# Designing a minibinder for a Paraburkholderia NAD(P)-dependent dehydrogenase

The target is an NAD(P)-dependent dehydrogenase of the short-subunit alcohol dehydrogenase family, from Paraburkholderia.

Target sequence: MTLDDWQLVLSTNLTGQFLTCQAAVKEFRRRGPTTVSKALGKLICMSSVHEVIPWAGHVNYAASKGGIQMFMKSLAQEVAPERIRVNSIAPGAIRTRINQDAWDSQAALDKLLQLIPYRRVGAVEDIGKAAVWLASDESDYVVGTTLFVDGGMTLYPGFSNNG

Starting binder sequence: MLDPEWRGVNVLVVDGDNLLVLPDGREPFVRPVPFRRGRRPRPDSDSPDSEIFLAAAEEIARVRLR

Co-folded model of the target and the binder:
Amino acid sequence: MTLDDWQLVLSTNLTGQFLTCQAAVKEFRRRGPTTVSKALGKLICMSSVHEVIPWAGHVNYAASKGGIQMFMKSLAQEVAPERIRVNSIAPGAIRTRINQDAWDSQAALDKLLQLIPYRRVGAVEDIGKAAVWLASDESDYVVGTTLFVDGGMTLYPGFSNNG
Amino acid sequence: MLDPEWRGVNVLVVDGDNLLVLPDGREPFVRPVPFRRGRRPRPDSDSPDSEIFLAAAEEIARVRLR
């Protein structure tokens, strides 16, 4: 891994989220309260199960997602008195065209499902519905949390069979 | 001065890009991060996350926030 490879991921996933969230908070403050929400504003940071699960060969990605966790929680604490809610979504294994080879044979699928207690690969719609909930007033008391949408991937699957 | 397209934003989904969700029924839209970051990650290093992000944006746009 080159320094350029490291810096690219960190600048995109971590620095980019910081700058974008900073600009959004400024706009929330300028605009002021609205009639469409109880919150002055809401930030949903896209994270990953790899904010807590190590991933060999991906130290730059995992570092960026771990950094998003503490950035998100720190910002959430800072702006909550202004009724700005900051949360994250951490997807697990989600079917996409790019990752098709991870689930496109029975052997690959069976291996992947060993990591997923719920026994199915997620769909992008699973993430979208979670995002809608965090964006709505139905989650008005949810502040500074990472919502893992992962079929249980962050649990310890070995204990699912009496350990 | 903030980009005029950001006016009124109430919800922002952030993953290297951003989704601006505006009040009063205006259509949400996806925008590149307005700040310099050098270059975007290559598709094979960030492509699953990008697809997931876009699906989240589409679902929010389809449901229209309460």

All structures and binding outcomes here are computed predictions, and none has been measured.

## Mutant 1

What does p.Asn10Asp, in the binder's first strand, do to binding?

Prediction: a gain, so this becomes the parent sequence. Asn10 hydrogen-bonds to target Lys42 and to the backbone of Ala39 and Leu40. Aspartate gives up the latter bonds but keeps its backbone pairing with Lys42 and forms a salt bridge to it. Matching the lysine's charge probably outweighs what is lost.

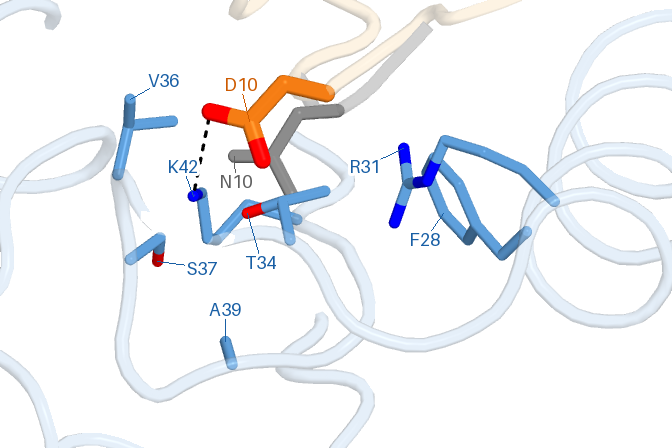
p.Asn10Asp near target Lys42 and Ala39, with the old side chain gray, the new one orange and target residues blue. Each close-up shows one of several predicted models, with close polar atoms joined by dashes; some don't hold up in repeat predictions, and the text doesn't count them.

## Mutant 2

How does the second strand take p.Leu19Phe together with p.Leu22Val?

Prediction: a gain, and both mutations carry forward. Neither leucine has a lasting contact with the target. The larger Phe19 reaches target Thr20, while Val22 stays out of the interface. The added packing may help, but neither mutation is tested alone.

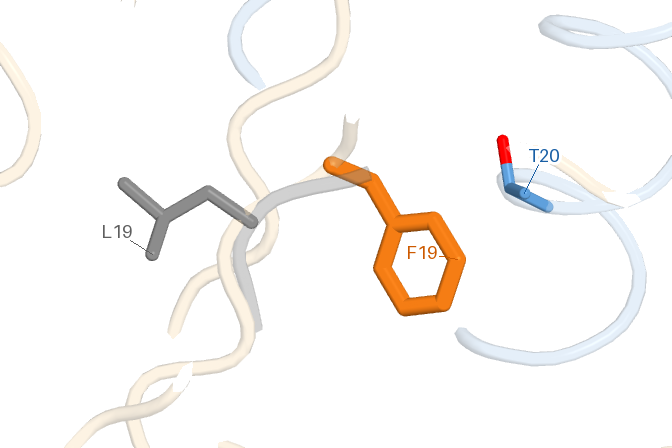
p.Leu19Phe beside target Thr20, with the old binder overlaid on the new pose.

## Mutant 3

What follows from p.Leu12Phe in the first strand plus p.Asp46Trp in a loop?

Prediction: a loss. Leu12 nestles against target Thr20, Cys21, Ala24 and Leu43. Phenylalanine trades Thr20 and Cys21 for Phe28, and the binder's Trp6 and Val9 lose packing nearby. Binder residue 46 only grazes target Ile98 in either form. The ring may be too bulky, though the paired mutations leave the cause open.

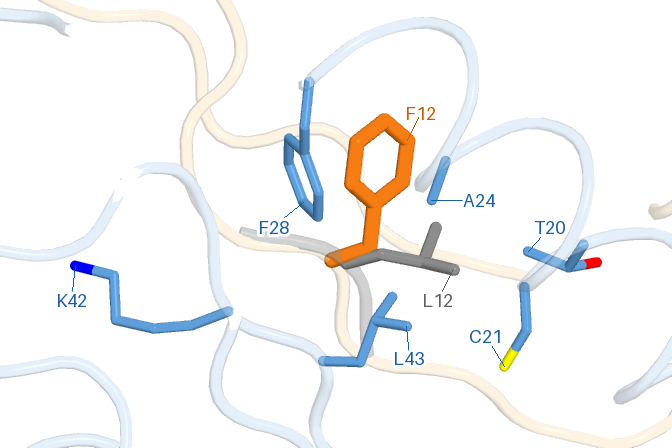
p.Leu12Phe among target Thr20, Cys21, Ala24, Phe28 and Leu43.

## Mutant 4

Does reversing a loop charge with p.Arg37Asp matter?

Prediction: essentially no change, and the parent sequence stays. Neither side chain holds a contact with the target, which probably explains the indifference to charge.

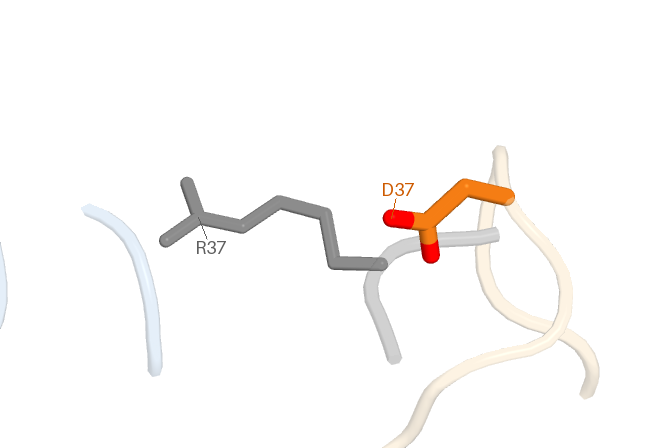
p.Arg37Asp, with the old binder overlaid on the new pose and no target residue near enough to draw.

## Mutant 5

How does p.Ile52Phe fare in the binder's helix?

Prediction: it brings a loss. Ile52 fits against target Pro91, Ile94, Thr96 and Ile127. Phenylalanine keeps all but Thr96, and the binder's Asp49 stops resting on target Tyr61. A branched aliphatic chain seems to match this patch better than a flat ring.

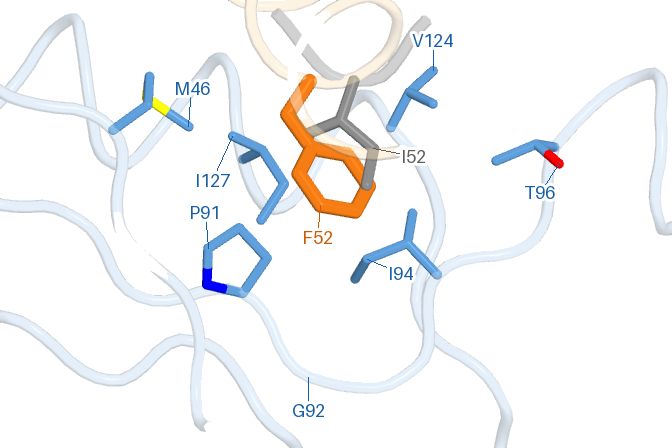
p.Ile52Phe near target Pro91, Ile94, Thr96 and Ile127.

## Mutant 6

What happens with p.Asp10Val in the first strand?

Prediction: a large loss, with no reliable binding pose. Valine can neither make aspartate's salt bridge to target Lys42 nor form the side-chain hydrogen bonds of the original asparagine. The position appears to need a polar partner for the lysine.

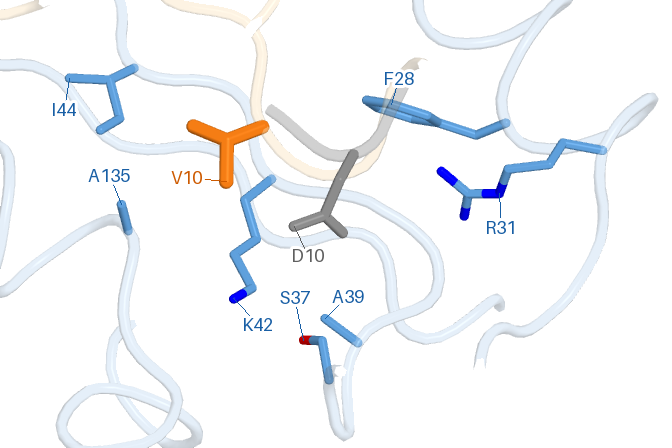
p.Asp10Val near target Arg31, Ala39 and Lys42.

## Mutant 7

What is the effect of p.Leu12Tyr alone?

Prediction: a loss. Like phenylalanine, tyrosine keeps the backbone pairing but leaves target Thr20 and Cys21 for Phe28. The binder's Trp6 and Val9 again lose packing. With no second mutation involved, this strengthens the inference that a ring here disturbs its neighbors.

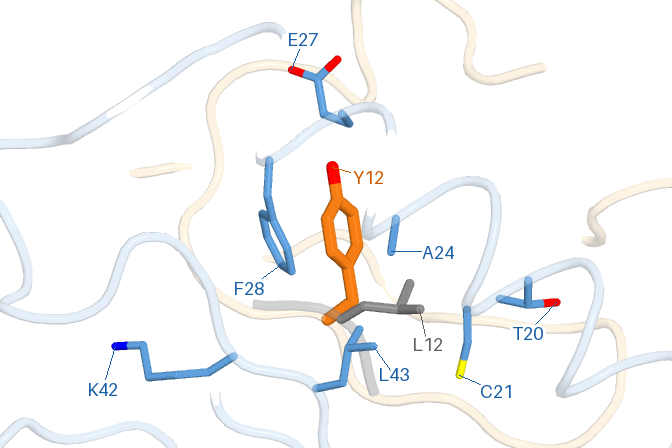
p.Leu12Tyr among target Thr20, Cys21, Ala24, Phe28 and Leu43.

## Mutant 8

Where does the helix mutation p.Phe53Leu lead?

Prediction: to a gain, making this the parent sequence. Both side chains merely brush target Met46. Elsewhere, the binder's Glu59 gains packing on target Lys129, while its Asp49 lets go of target Tyr61 and Lys65. The smaller residue may let the helix settle differently, but the contacts do not explain the gain.

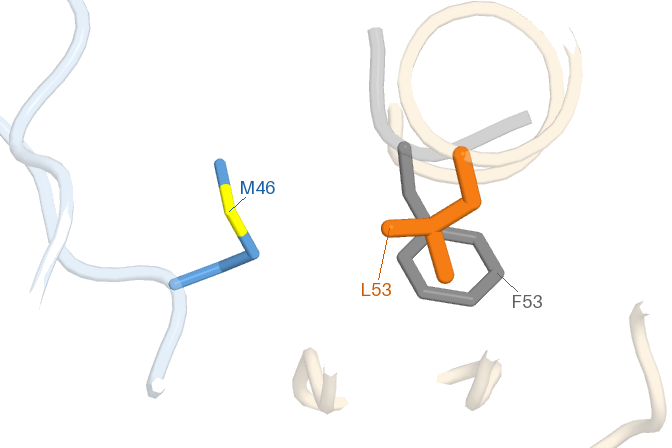
p.Phe53Leu beside target Met46.

## Mutant 9

What comes of combining p.Leu12Val in the first strand with p.Asp49Glu in a loop?

Prediction: no clear gain or loss, so neither is kept. Val12 retains the backbone pairing and target Ala24 and Leu43, but no longer reaches Thr20 or Cys21. Binder residue 49 has no stable contact before or after, and the binder's Glu51 loses its salt bridge to target Arg97. Since valine gives up the same packing as the rings did, their bulk is the likelier cause of the earlier losses.

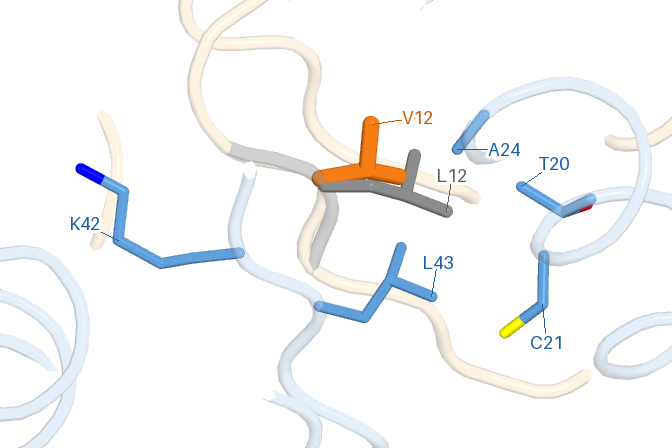
p.Leu12Val among target Thr20, Cys21, Ala24 and Leu43.

## Mutant 10

How does the first strand respond to p.Val11Ala with p.Val13Pro?

Prediction: a large loss, leaving no dependable pose. In the parent sequence, Val11 lies against target Lys42 and Ala135, and Val13 against Ile44 and Met46. Alanine offers less surface, and proline lacks an amide hydrogen and tends to distort strands. Either could undermine the pairing with the target's strand.

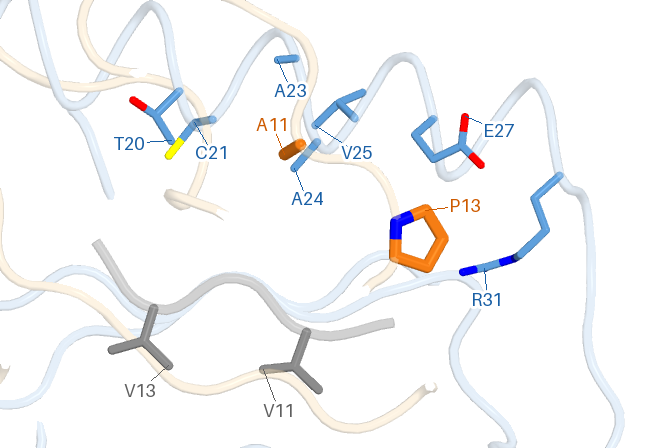
p.Val11Ala and p.Val13Pro overlaid on the earlier design's pose, with target residues including Thr20, Ala24 and Glu27.

## Mutant 11

What does p.Val63Ala do late in the helix?

Prediction: binding is about level, and the mutation is set aside. Val63 only skims target Val132, and alanine still packs there, although the binder's Arg64 loses its hydrogen bond to the backbone of target Ala135. A small side chain seems sufficient.

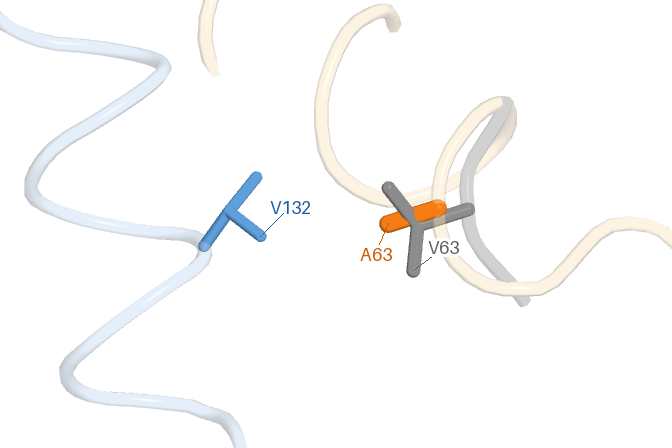
p.Val63Ala beside target Val132.

## Mutant 12

What results from the loop mutations p.Pro23Val and p.Phe35Pro?

Prediction: a gain, and both join the parent sequence. Neither position keeps a contact with the target before or after, and the binder's Val33 loses its packing on target Gly16. Prolines restrict the backbone, so loop shape may be involved, but the contacts offer no explanation and neither mutation can take the credit.

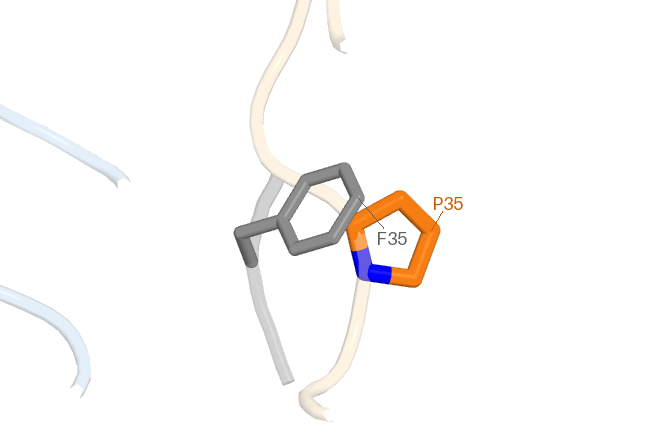
p.Phe35Pro, with no target residue near enough to draw.

## Mutant 13

How does p.Ala56Leu play out in the middle of the helix?

Prediction: as a loss. Ala56 lightly touches target Gly128 and Ala131, while leucine packs on both and on Ile127. However, the binder's Glu51 loses its salt bridge to target Arg97, and Glu59 replaces Ile60 against target Val132. The extra bulk probably shifts the helix, costing more than the new packing returns.

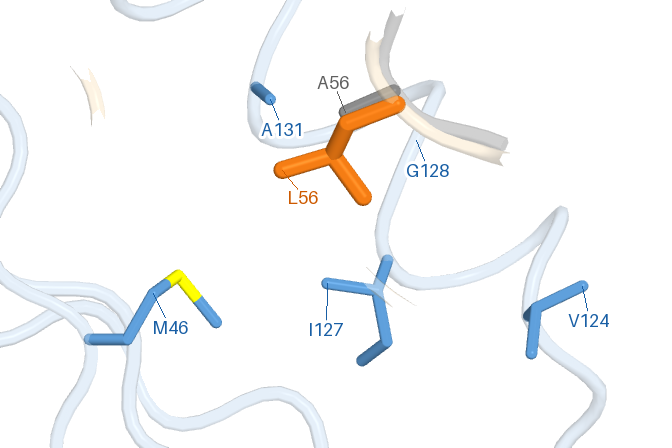
p.Ala56Leu near target Ile127, Gly128 and Ala131.

## Mutant 14

What if p.Val13Pro in the first strand accompanies p.Arg64Phe in the helix?

Prediction: a large loss, and no trustworthy pose emerges. In the parent sequence, Val13 rests on target Ile44 and Met46, while Arg64 hydrogen-bonds to the backbone of target Ala135 near the like-charged Lys42. Phenylalanine would remove both the repulsion and the bond. Proline is suspect because it also appears in mutant 10, but it is never tested alone.

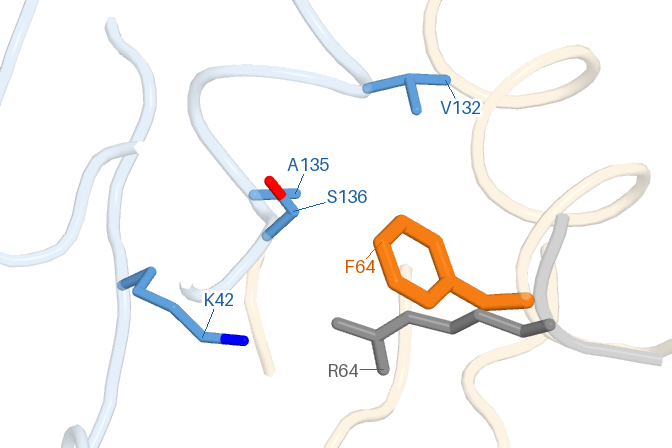
p.Arg64Phe near target Lys42, Val132 and Ala135.

## Mutant 15

How do p.Gly8Glu in a loop and p.Glu59Tyr in the helix fare together?

Prediction: the loss is large, with no credible pose. The backbone of Gly8 hydrogen-bonds to target Glu27, so glutamate would bring like charges together and reduce flexibility. Glu59 lies against target Gly128 and Lys129, where tyrosine would add bulk and remove a complementary charge. Either or both could be responsible.

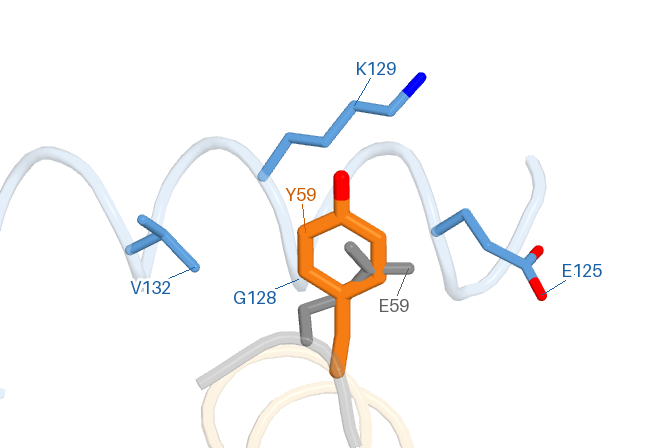
p.Glu59Tyr near target Gly128, Lys129 and Val132.

## Mutant 16

What does p.Val14Asp do at the end of the first strand?

Prediction: a large loss. Val14 packs against target Gln17, Thr20 and Cys45. Aspartate keeps the backbone pairing with target Ile44 and Met46 and adds hydrogen bonds to Gln17 and Thr20, but loses the packing on Thr20 and Cys45. The salt bridge from binder Glu51 to target Arg97 also goes. The new bonds probably cannot repay the cost of burying a charge.

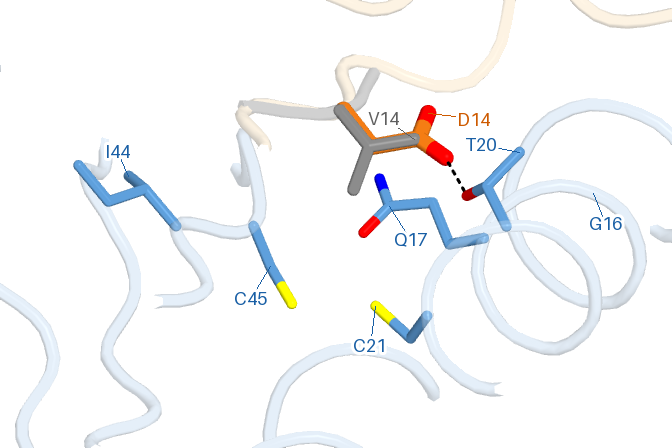
p.Val14Asp among target Gln17, Thr20, Ile44 and Cys45.

## Mutant 17

What happens when the loop mutation p.Arg40Glu is paired with p.Ala56Leu?

Prediction: a loss. Binder residue 40 has no persistent target contact with either charge. Leu56 again packs on target Ile127, Gly128 and Ala131, with the same changes at binder Glu51, Glu59 and Ile60 as in mutant 13. That repetition points to the leucine.

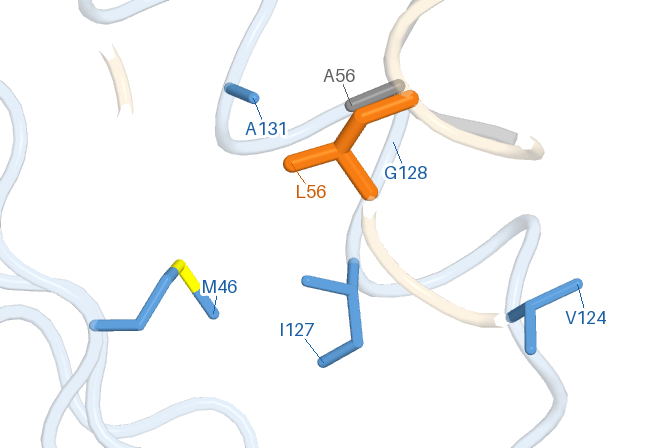
p.Ala56Leu beside target Val124, Ile127, Gly128 and Ala131.

## Mutant 18

Does p.Arg40Leu, in a binder loop, alter binding?

Prediction: little difference, so the parent sequence stands. Leucine picks up packing on target Leu8 where arginine had no lasting contact, but this apparently peripheral contact adds little.

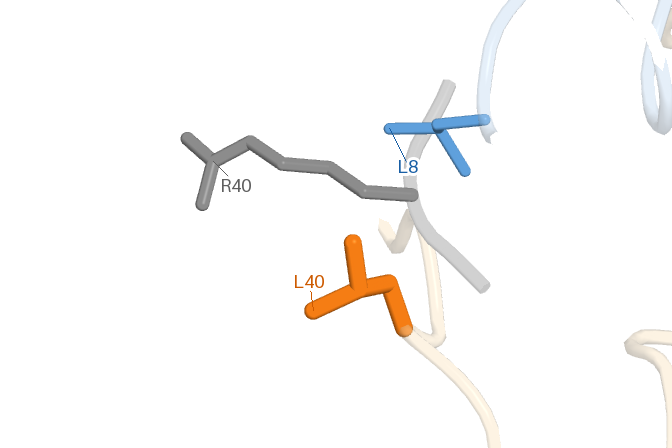
p.Arg40Leu beside target Leu8, with the old binder overlaid on the new pose.

## What this target wants from a binder

The best design is mutant 12, carrying p.Asn10Asp, p.Leu19Phe, p.Leu22Val, p.Pro23Val, p.Phe35Pro and p.Phe53Leu. It shows a large predicted gain over the start, with a confidently modelled interface.

Final binder sequence: MLDPEWRGVDVLVVDGDNFLVVVDGREPFVRPVPPRRGRRPRPDSDSPDSEILLAAAEEIARVRLR

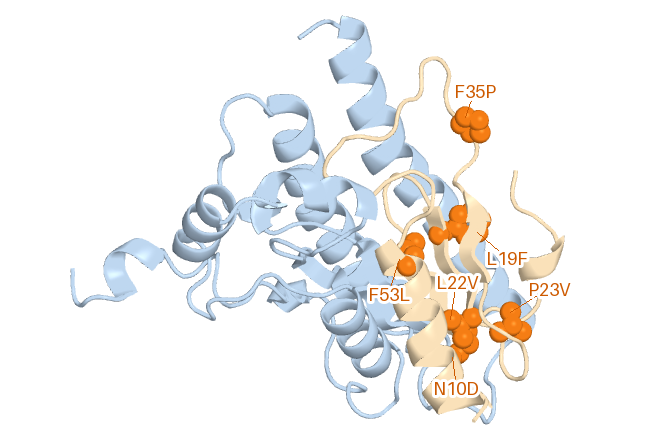
The final complex, with the target pale blue, the binder pale orange and side chains that differ from the start as orange spheres.

The predictions favor an intact binder strand at positions 10 to 14, paired by its backbone with target Lys42, Ile44 and Met46. Position 10 does best with aspartate facing Lys42. Position 12 suits an aliphatic residue such as leucine against target Ala24 and Leu43, and the valines at 11, 13 and 14 supply nonpolar packing along the strand.

On the binder's helix, the predictions favor isoleucine at 52 against target Ile94 and Ile127, leucine over phenylalanine at 53, and a small residue at 56 opposite target Gly128. The best design also keeps Gly8 by target Glu27, Glu51 paired with target Arg97, and Glu59 by target Lys129. Binder positions 37, 40 and 63 tolerate the single mutations tried.

The predictions disfavor rings at binder positions 12 and 52, valine at 10, aspartate at 14, leucine at 56 and probably proline within the paired strand. Added contacts seem to help only when the strand and helix keep their fit.